The nanobody in this design covers a largely helical face of a SWIM-type domain-containing protein from Mortierellaceae. The surface combines hydrophobic side chains with a few polar and charged ones, and a loop near the target's N-terminus runs along one edge.

Target sequence: MSQPHLPYTPRAVDALQALLNSVAEAGEFTDDYIMVLTTLCGQFGDLENTVVMGALRLLDMSDSVEKITAERSRRYLYKVRDIEMENMFYVCRPSQRYCSCGKFLQVLSSDAIVCEHVLAAQLTGALGALKESVVSDKDFLEHS

Starting nanobody: EVQLVESGGGLVQAGGSLRLSCVASGISLRGTLAAWYRQPPGNERDWVATIPGKISLYADSVKGRFTVSRDNAKNTLYLQMNSLEPEDTATYYCWDNKNKIWGQGTLVTVSS

Co-folded model of the target and the binder:
């Protein structure tokens, strides 16, 4: 019977998480961190840096990322605005590598990032700059 | 031809230190995302450390004990391992993400 002799391809998610933790400990997102993020993401799927640049643009916008938490169940999600359309938002769950923009369907397991919306949520969280809302569990379903 | 060669592994007592080297040929490590991974016996290969540019990044399990560095003139990636514990026993691999290649690995055994 054939052996599962598949080449091991490392995932970038551990290195990305370590970068986010380092940013959180530093409390700032310096040019050195931007270079590291760009390098990491470029070598793990973001070849033209379009996802990184989109995330950086979202970081420059006021209230682009909001964390919504259900009061009793403590479930949470992120709402991230569209870069171009101010009234359009995407639902993101970074721990599940999910975003309603749909790009997550094209992500390989070795890719560092899902999309600019998930990356923006992760970076905003690491910087301690999230807009946060707590809603009833009933109202949380409306945000899902 | 692109090749990564690890060295410096061996048997060491808990609390001891080792320095691993990964010499690259056929590629430049300058400006790449090159990293150390390790595979404990019977387990999956886990990320350990990388140094893209000036910032070094570490897995939580080795932070404060391991130091990654790079010598661009020698095209060599290093891993200084201090305060070694039996749980650090593994084959350590150098990985070059640009060319998607592994080195052959170097075995580190930490005895209690």

The structures and the changes in binding described here all come from computer prediction, with nothing measured at the bench. Residues are numbered sequentially along each chain, without an antibody numbering scheme. Every change is made to the binder, and each variant is compared with the template, the best design so far.

## Proline 52

What does P52V do in CDR2? The modelled interaction gets much stronger. The proline rests against the target's V36, whereas the valine lies against its D32, and the whole binder shifts. Binder L33 now reaches the target's M35 and V36, and binder Y37 forms a hydrogen bond with the target's Q43. Some contacts go, including the salt bridge from binder K63 to target E25. The benefit probably comes from this reseating more than from the valine's own contact. This variant becomes the template.

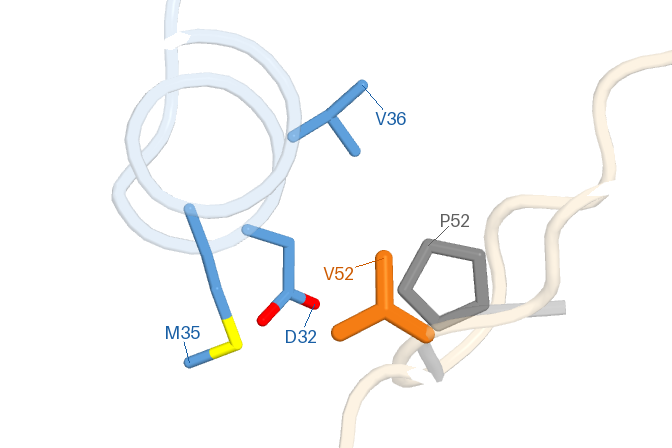
P52V near target D32, M35 and V36, with the old binder laid onto the new pose; the old side chain is gray, the new one orange and target residues blue. Dashes in these pictures mark polar contacts in a single prediction; the text follows the consensus of the predictions, so the two can differ.

## Across the three CDRs

How do L33V, G53S, W95Y and N97R fare together? They make the modelled interaction much weaker, and the binder has no reliable placement. In the template, L33 covers the target's M35, V36 and T39, and N97 hydrogen-bonds to that same threonine. Disturbing both may be costly, but no single change can be blamed.

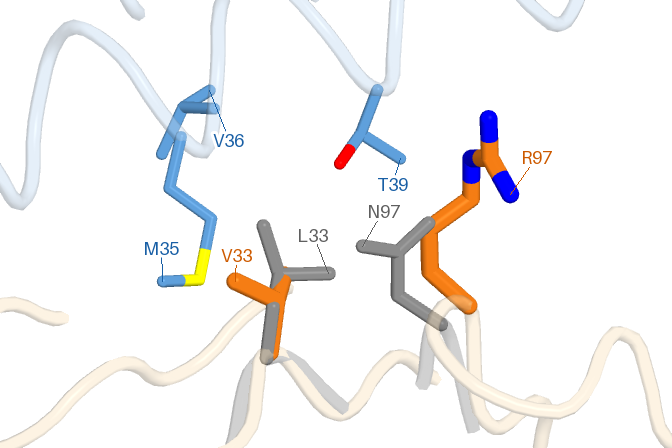
N97R and L33V, laid onto the template's pose, with target M35, V36 and T39.

## Polar residues and a proline

What about L33N, V52N, L57R and A59P? The modelled interaction weakens sharply, leaving no trustworthy pose. Binder L57 normally sits against the target's A18, L19 and V36. Putting polar or charged groups there and at 33 and 52 plausibly spoils the hydrophobic packing, though the proline could also contribute.

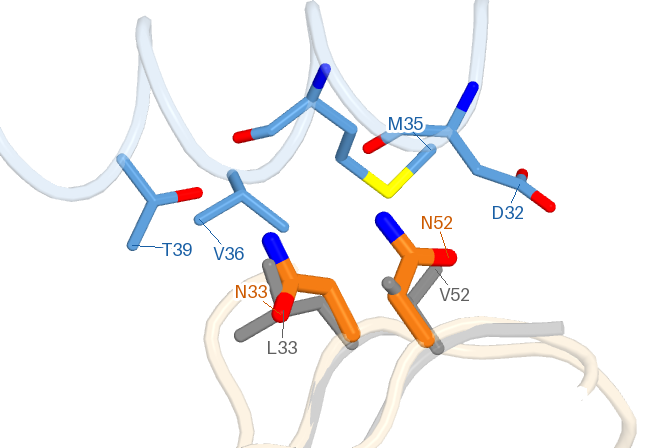
L33N and V52N, laid onto the template's pose, with target D32, M35, V36 and T39.

## A hydrophobic set

What happens with L33I, G53F, A59V and N97I? The modelled interaction is far weaker, and the prediction cannot settle on an arrangement. Isoleucine cannot make N97's side-chain hydrogen bond to the target's T39, and phenylalanine adds bulk where glycine only grazes the target's D32. Either might matter, as might the reshaping of position 33.

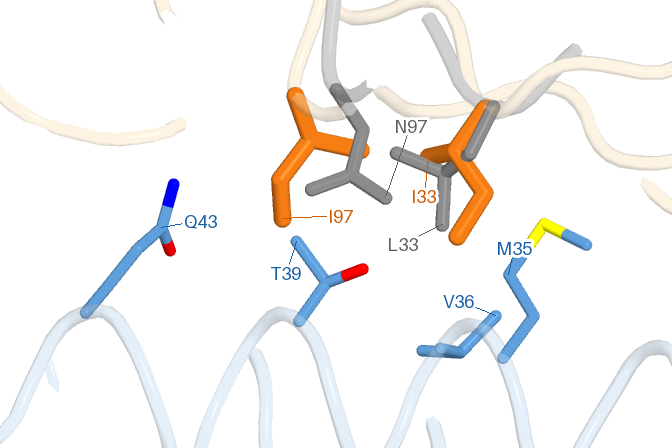
L33I and N97I, laid onto the template's pose, with target M35, V36, T39 and Q43.

## Valine at 33

What does L33V do alone? It weakens the modelled interaction greatly. The shorter valine keeps the target's M35 and T39 but misses V36. Binder V52 picks up that residue while binder L57 loses it. In this template, leucine's reach seems to matter.

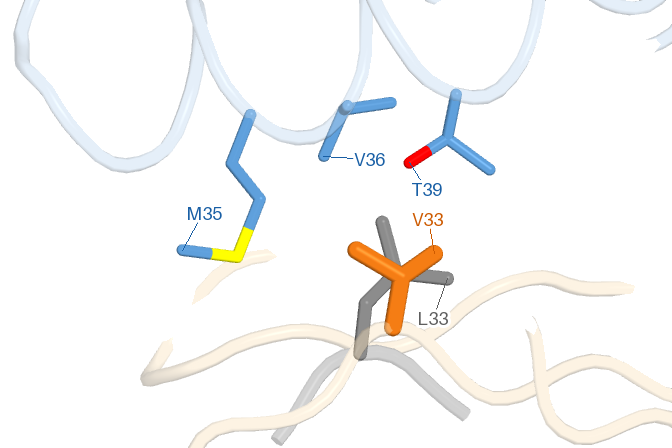
L33V beside target M35, V36 and T39.

## A charge at 53

How does the complex respond to G53E? The modelled interaction becomes much weaker. Where glycine hardly meets the target's D32, glutamate presses against it. Both side chains are negatively charged, so repulsion is the likely explanation.

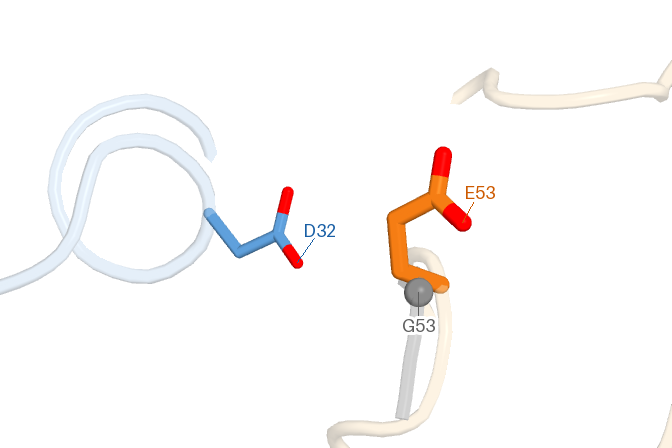
G53E beside target D32.

## Isoleucine at 33

And L33I by itself? The result is a far weaker modelled interaction. Isoleucine holds on to the target's T39 but loses M35 and V36. Binder V52 moves onto those residues, and binder Y37 loses its hydrogen bond to the target's Q43. Isoleucine is leucine's isomer but branches closer to the backbone, so shape appears to count as well as hydrophobicity.

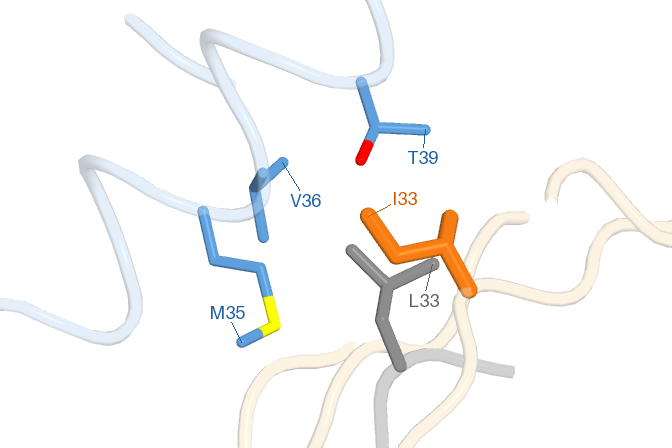
L33I beside target M35, V36 and T39.

## Serine at 33

Where does L33S lead? To a much weaker modelled interaction. Of the patch that leucine covers, the small, polar serine only brushes the target's T39. The binder shifts, and its N97 loses the hydrogen bond to that threonine. Here too, binder V52 slides onto the target's V36 without making up for the loss.

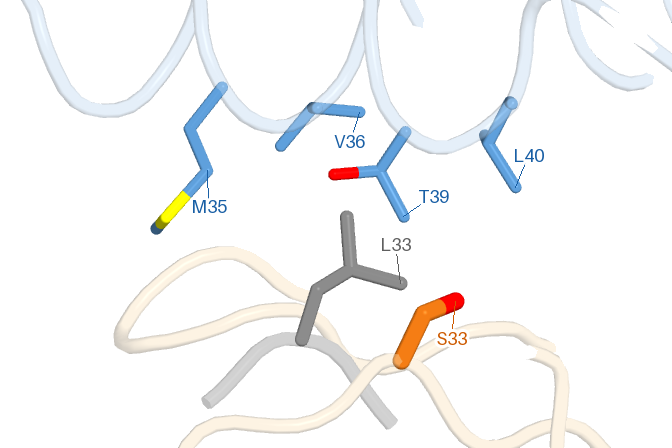
L33S with target M35, V36, T39 and L40.

## Valine at 57

What is the effect of L57V? The modelled interaction gets drastically weaker, and no dependable pose remains. Leucine spans the target's A18, L19 and V36, an entirely nonpolar patch. Valine is nonpolar too, but presumably too short or too differently branched to fill the space.

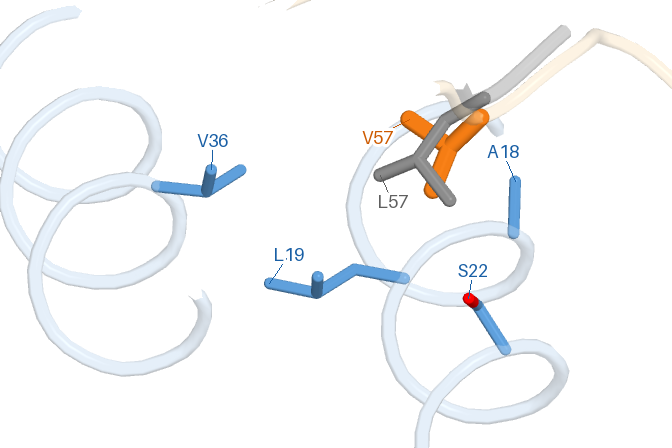
L57V with target A18, L19, S22 and V36.

## Position 33 with CDR2

How do L33V, V52Y, G53N and I55L work as a group? The modelled interaction gets clearly stronger. Y52 extends beyond the target's D32 to cover M35 and V36. N53 hydrogen-bonds to the aspartate, as a neutral amide is well suited to do. L55 keeps the target's D32 and Y33 and adds V36.

Binder V33 touches only the target's T39, and binder L57 lets go of the target's V36. L33V is costly alone, so the new CDR2 probably compensates by covering the surface that leucine vacates. The individual contributions cannot be separated, and all four changes enter the template.

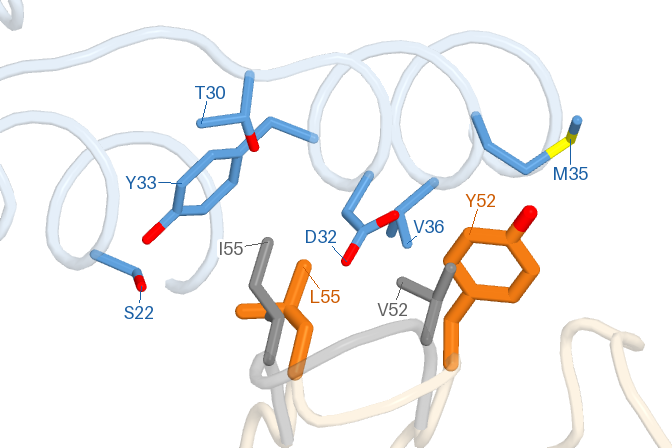
I55L and V52Y with target D32, Y33, M35 and V36.

## Position 33 with CDR3

What comes of V33L, N97S, N99T and K100Q? The modelled interaction stays about the same. L33 regains the target's V36, and binder W95 settles against the target's T39 and Q43. Meanwhile, S97 only skims that threonine, and Q100 gives up the lysine's contact with the target's H5. Gains and losses may cancel, and the template is kept.

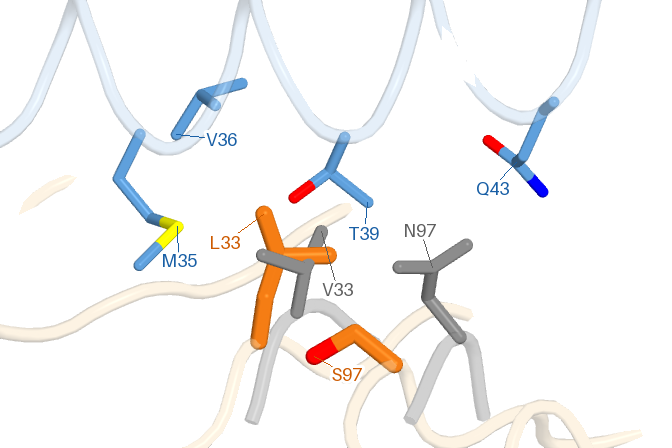
V33L and N97S with target M35, V36, T39 and Q43.

## The edges of the interface

What do R30E, T32N, S56I and K100N bring? They plainly strengthen the modelled interaction. None of the new side chains has a lasting target contact, and K100's contact with the target's H5 disappears. Elsewhere, binder V33 gains the target's M35, and binder W95 gains its T39 and Q43. The effect may be indirect, through loop shape or overall charge, but the contacts do not reveal the cause. This variant is the new template.

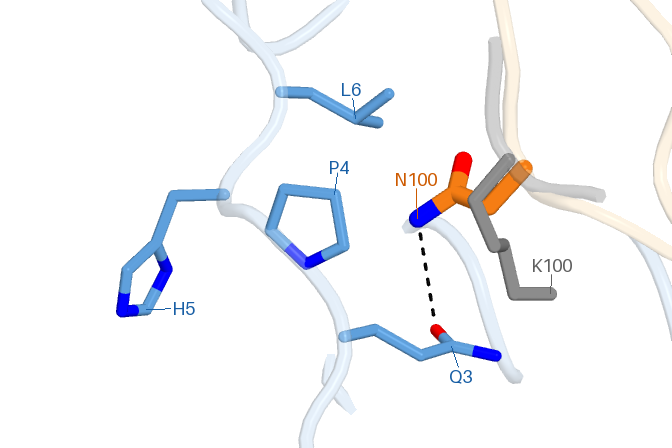
K100N near target Q3, P4, H5 and L6.

## Glycine at 33 and new CDR3 residues

How does the binder take V33G, W95Y, N97K and N100Y? Its modelled interaction is much weaker, with no credible pose. In the template, V33, W95 and N97 all meet the target's T39, the asparagine through a hydrogen bond. Replacing them together probably dismantles that cluster.

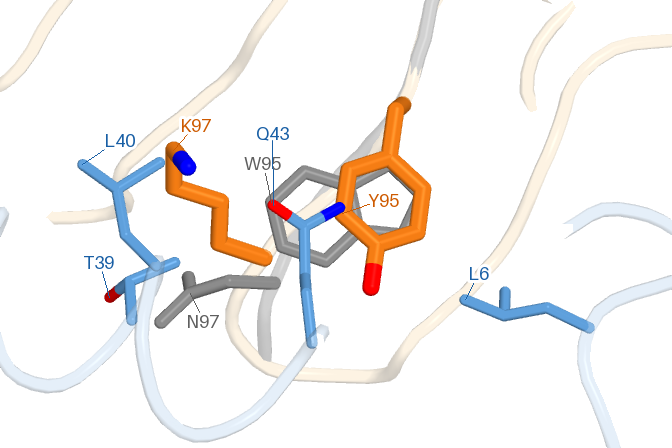
N97K and W95Y, laid onto the template's pose, with target L6, T39, L40 and Q43.

## Arginine at 52, with company

What follows from V33I, Y52R, I56P and K98E? The modelled interaction weakens by a wide margin. R52 keeps the tyrosine's partners and adds a salt bridge to the target's D32, while I33 trades the target's M35 for V36. In the binder's framework, however, Y37 loses its hydrogen bond to the target's Q43, and E44 and R45 lose the target's R11 and Y8. A new salt bridge does not guarantee a better design, though which change does the harm is unclear.

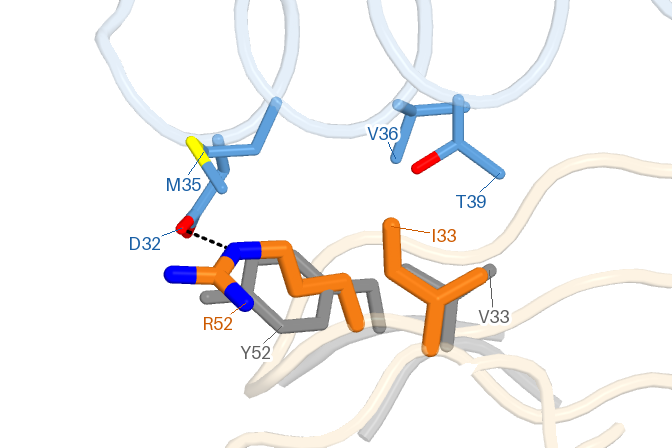
Y52R and V33I with target D32, M35, V36 and T39.

## Positions 33, 50, 57 and 95

What about V33S, T50L, L57Q and W95Y? The modelled interaction gets far weaker, and the binder's position becomes uncertain. Glutamine replaces the leucine that covers the target's A18 and L19, while serine and tyrosine replace residues on its T39. Lost hydrophobic packing is a reasonable guess, although leucine might also crowd the spot where T50 grazes the target's V36.

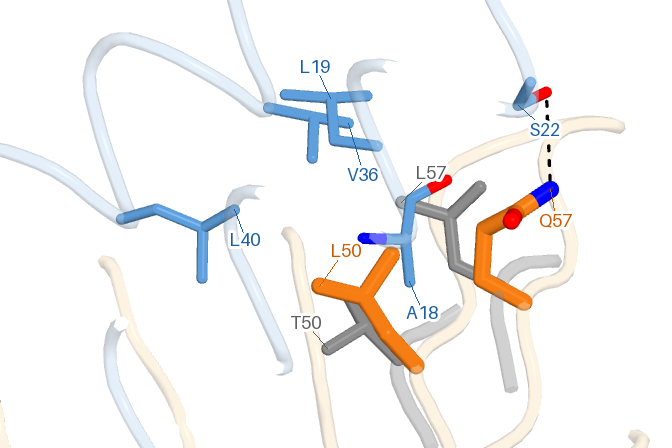
L57Q and T50L with target A18, L19, S22, V36 and L40.

## Leucine at 34

What does A34L do? It leaves the modelled interaction essentially unchanged. Neither side chain makes steady contact with the target, and the loss of binder E44's contact with the target's R11 has no evident cost. The change is not kept.

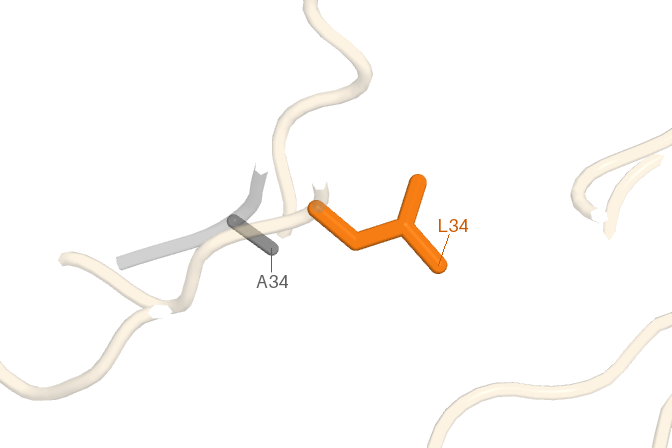
A34L, with no target residue close enough to draw.

## Isoleucine at 29

How does L29I fare? The modelled interaction holds roughly level. This CDR1 position stays off the target with either residue, which likely explains why a swap that matters at position 33 does so little here. The template stands.

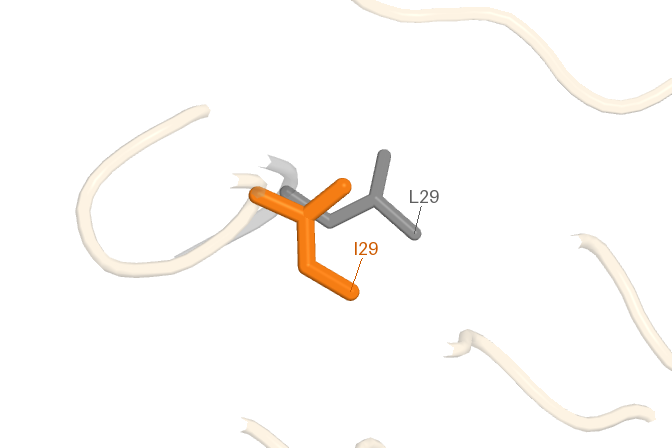
L29I, with no target residue near enough to show.

## What this target wants

The best design overall carries R30E, T32N, L33V, P52Y, G53N, I55L, S56I and K100N relative to the start. Its modelled interaction is much stronger, and its interface is predicted with confidence.

Final nanobody: EVQLVESGGGLVQAGGSLRLSCVASGISLEGNVAAWYRQPPGNERDWVATIYNKLILYADSVKGRFTVSRDNAKNTLYLQMNSLEPEDTATYYCWDNKNNIWGQGTLVTVSS

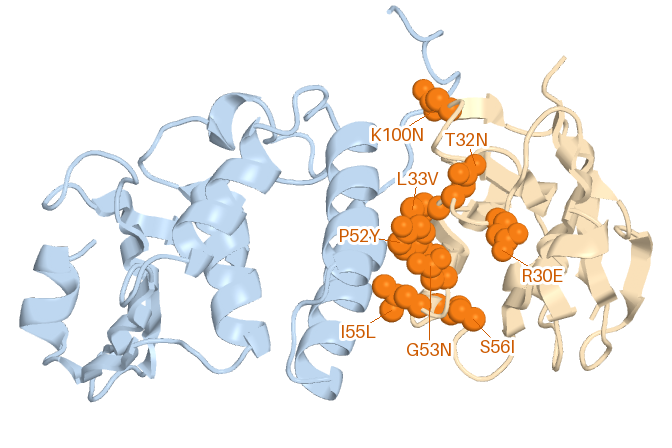
The final complex, with the target pale blue, the binder pale orange and side chains that differ from the start as orange spheres.

The predictions favor well-fitted hydrophobic cover over the target's M35 and V36. With valine at binder position 52, leucine is the preferred residue at 33. With Y52, N53 and L55 in place, valine serves there too, so these positions are best designed together. They also favor leucine at 57, against the target's A18 and L19, where every replacement tried belongs to a variant with a much weaker modelled interaction.

At the polar sites, the favored design uses neutral hydrogen-bonding side chains: N53 for the target's D32, N97 for its T39 and Y37 for its Q43, with binder W95 lying against the last two. The framework, never varied here, supplies the rest. Binder W47 rests on the target's D14, A15 and A18, binder R45 meets its Y8, and binder D46 forms a salt bridge with its R11.

The predictions argue against a negative charge at 53, a shorter side chain at 57, and shrinking or reshaping position 33 without support from CDR2. Less firmly, because the changes come in groups, they discourage bulky replacements for N97 and tyrosine in place of W95.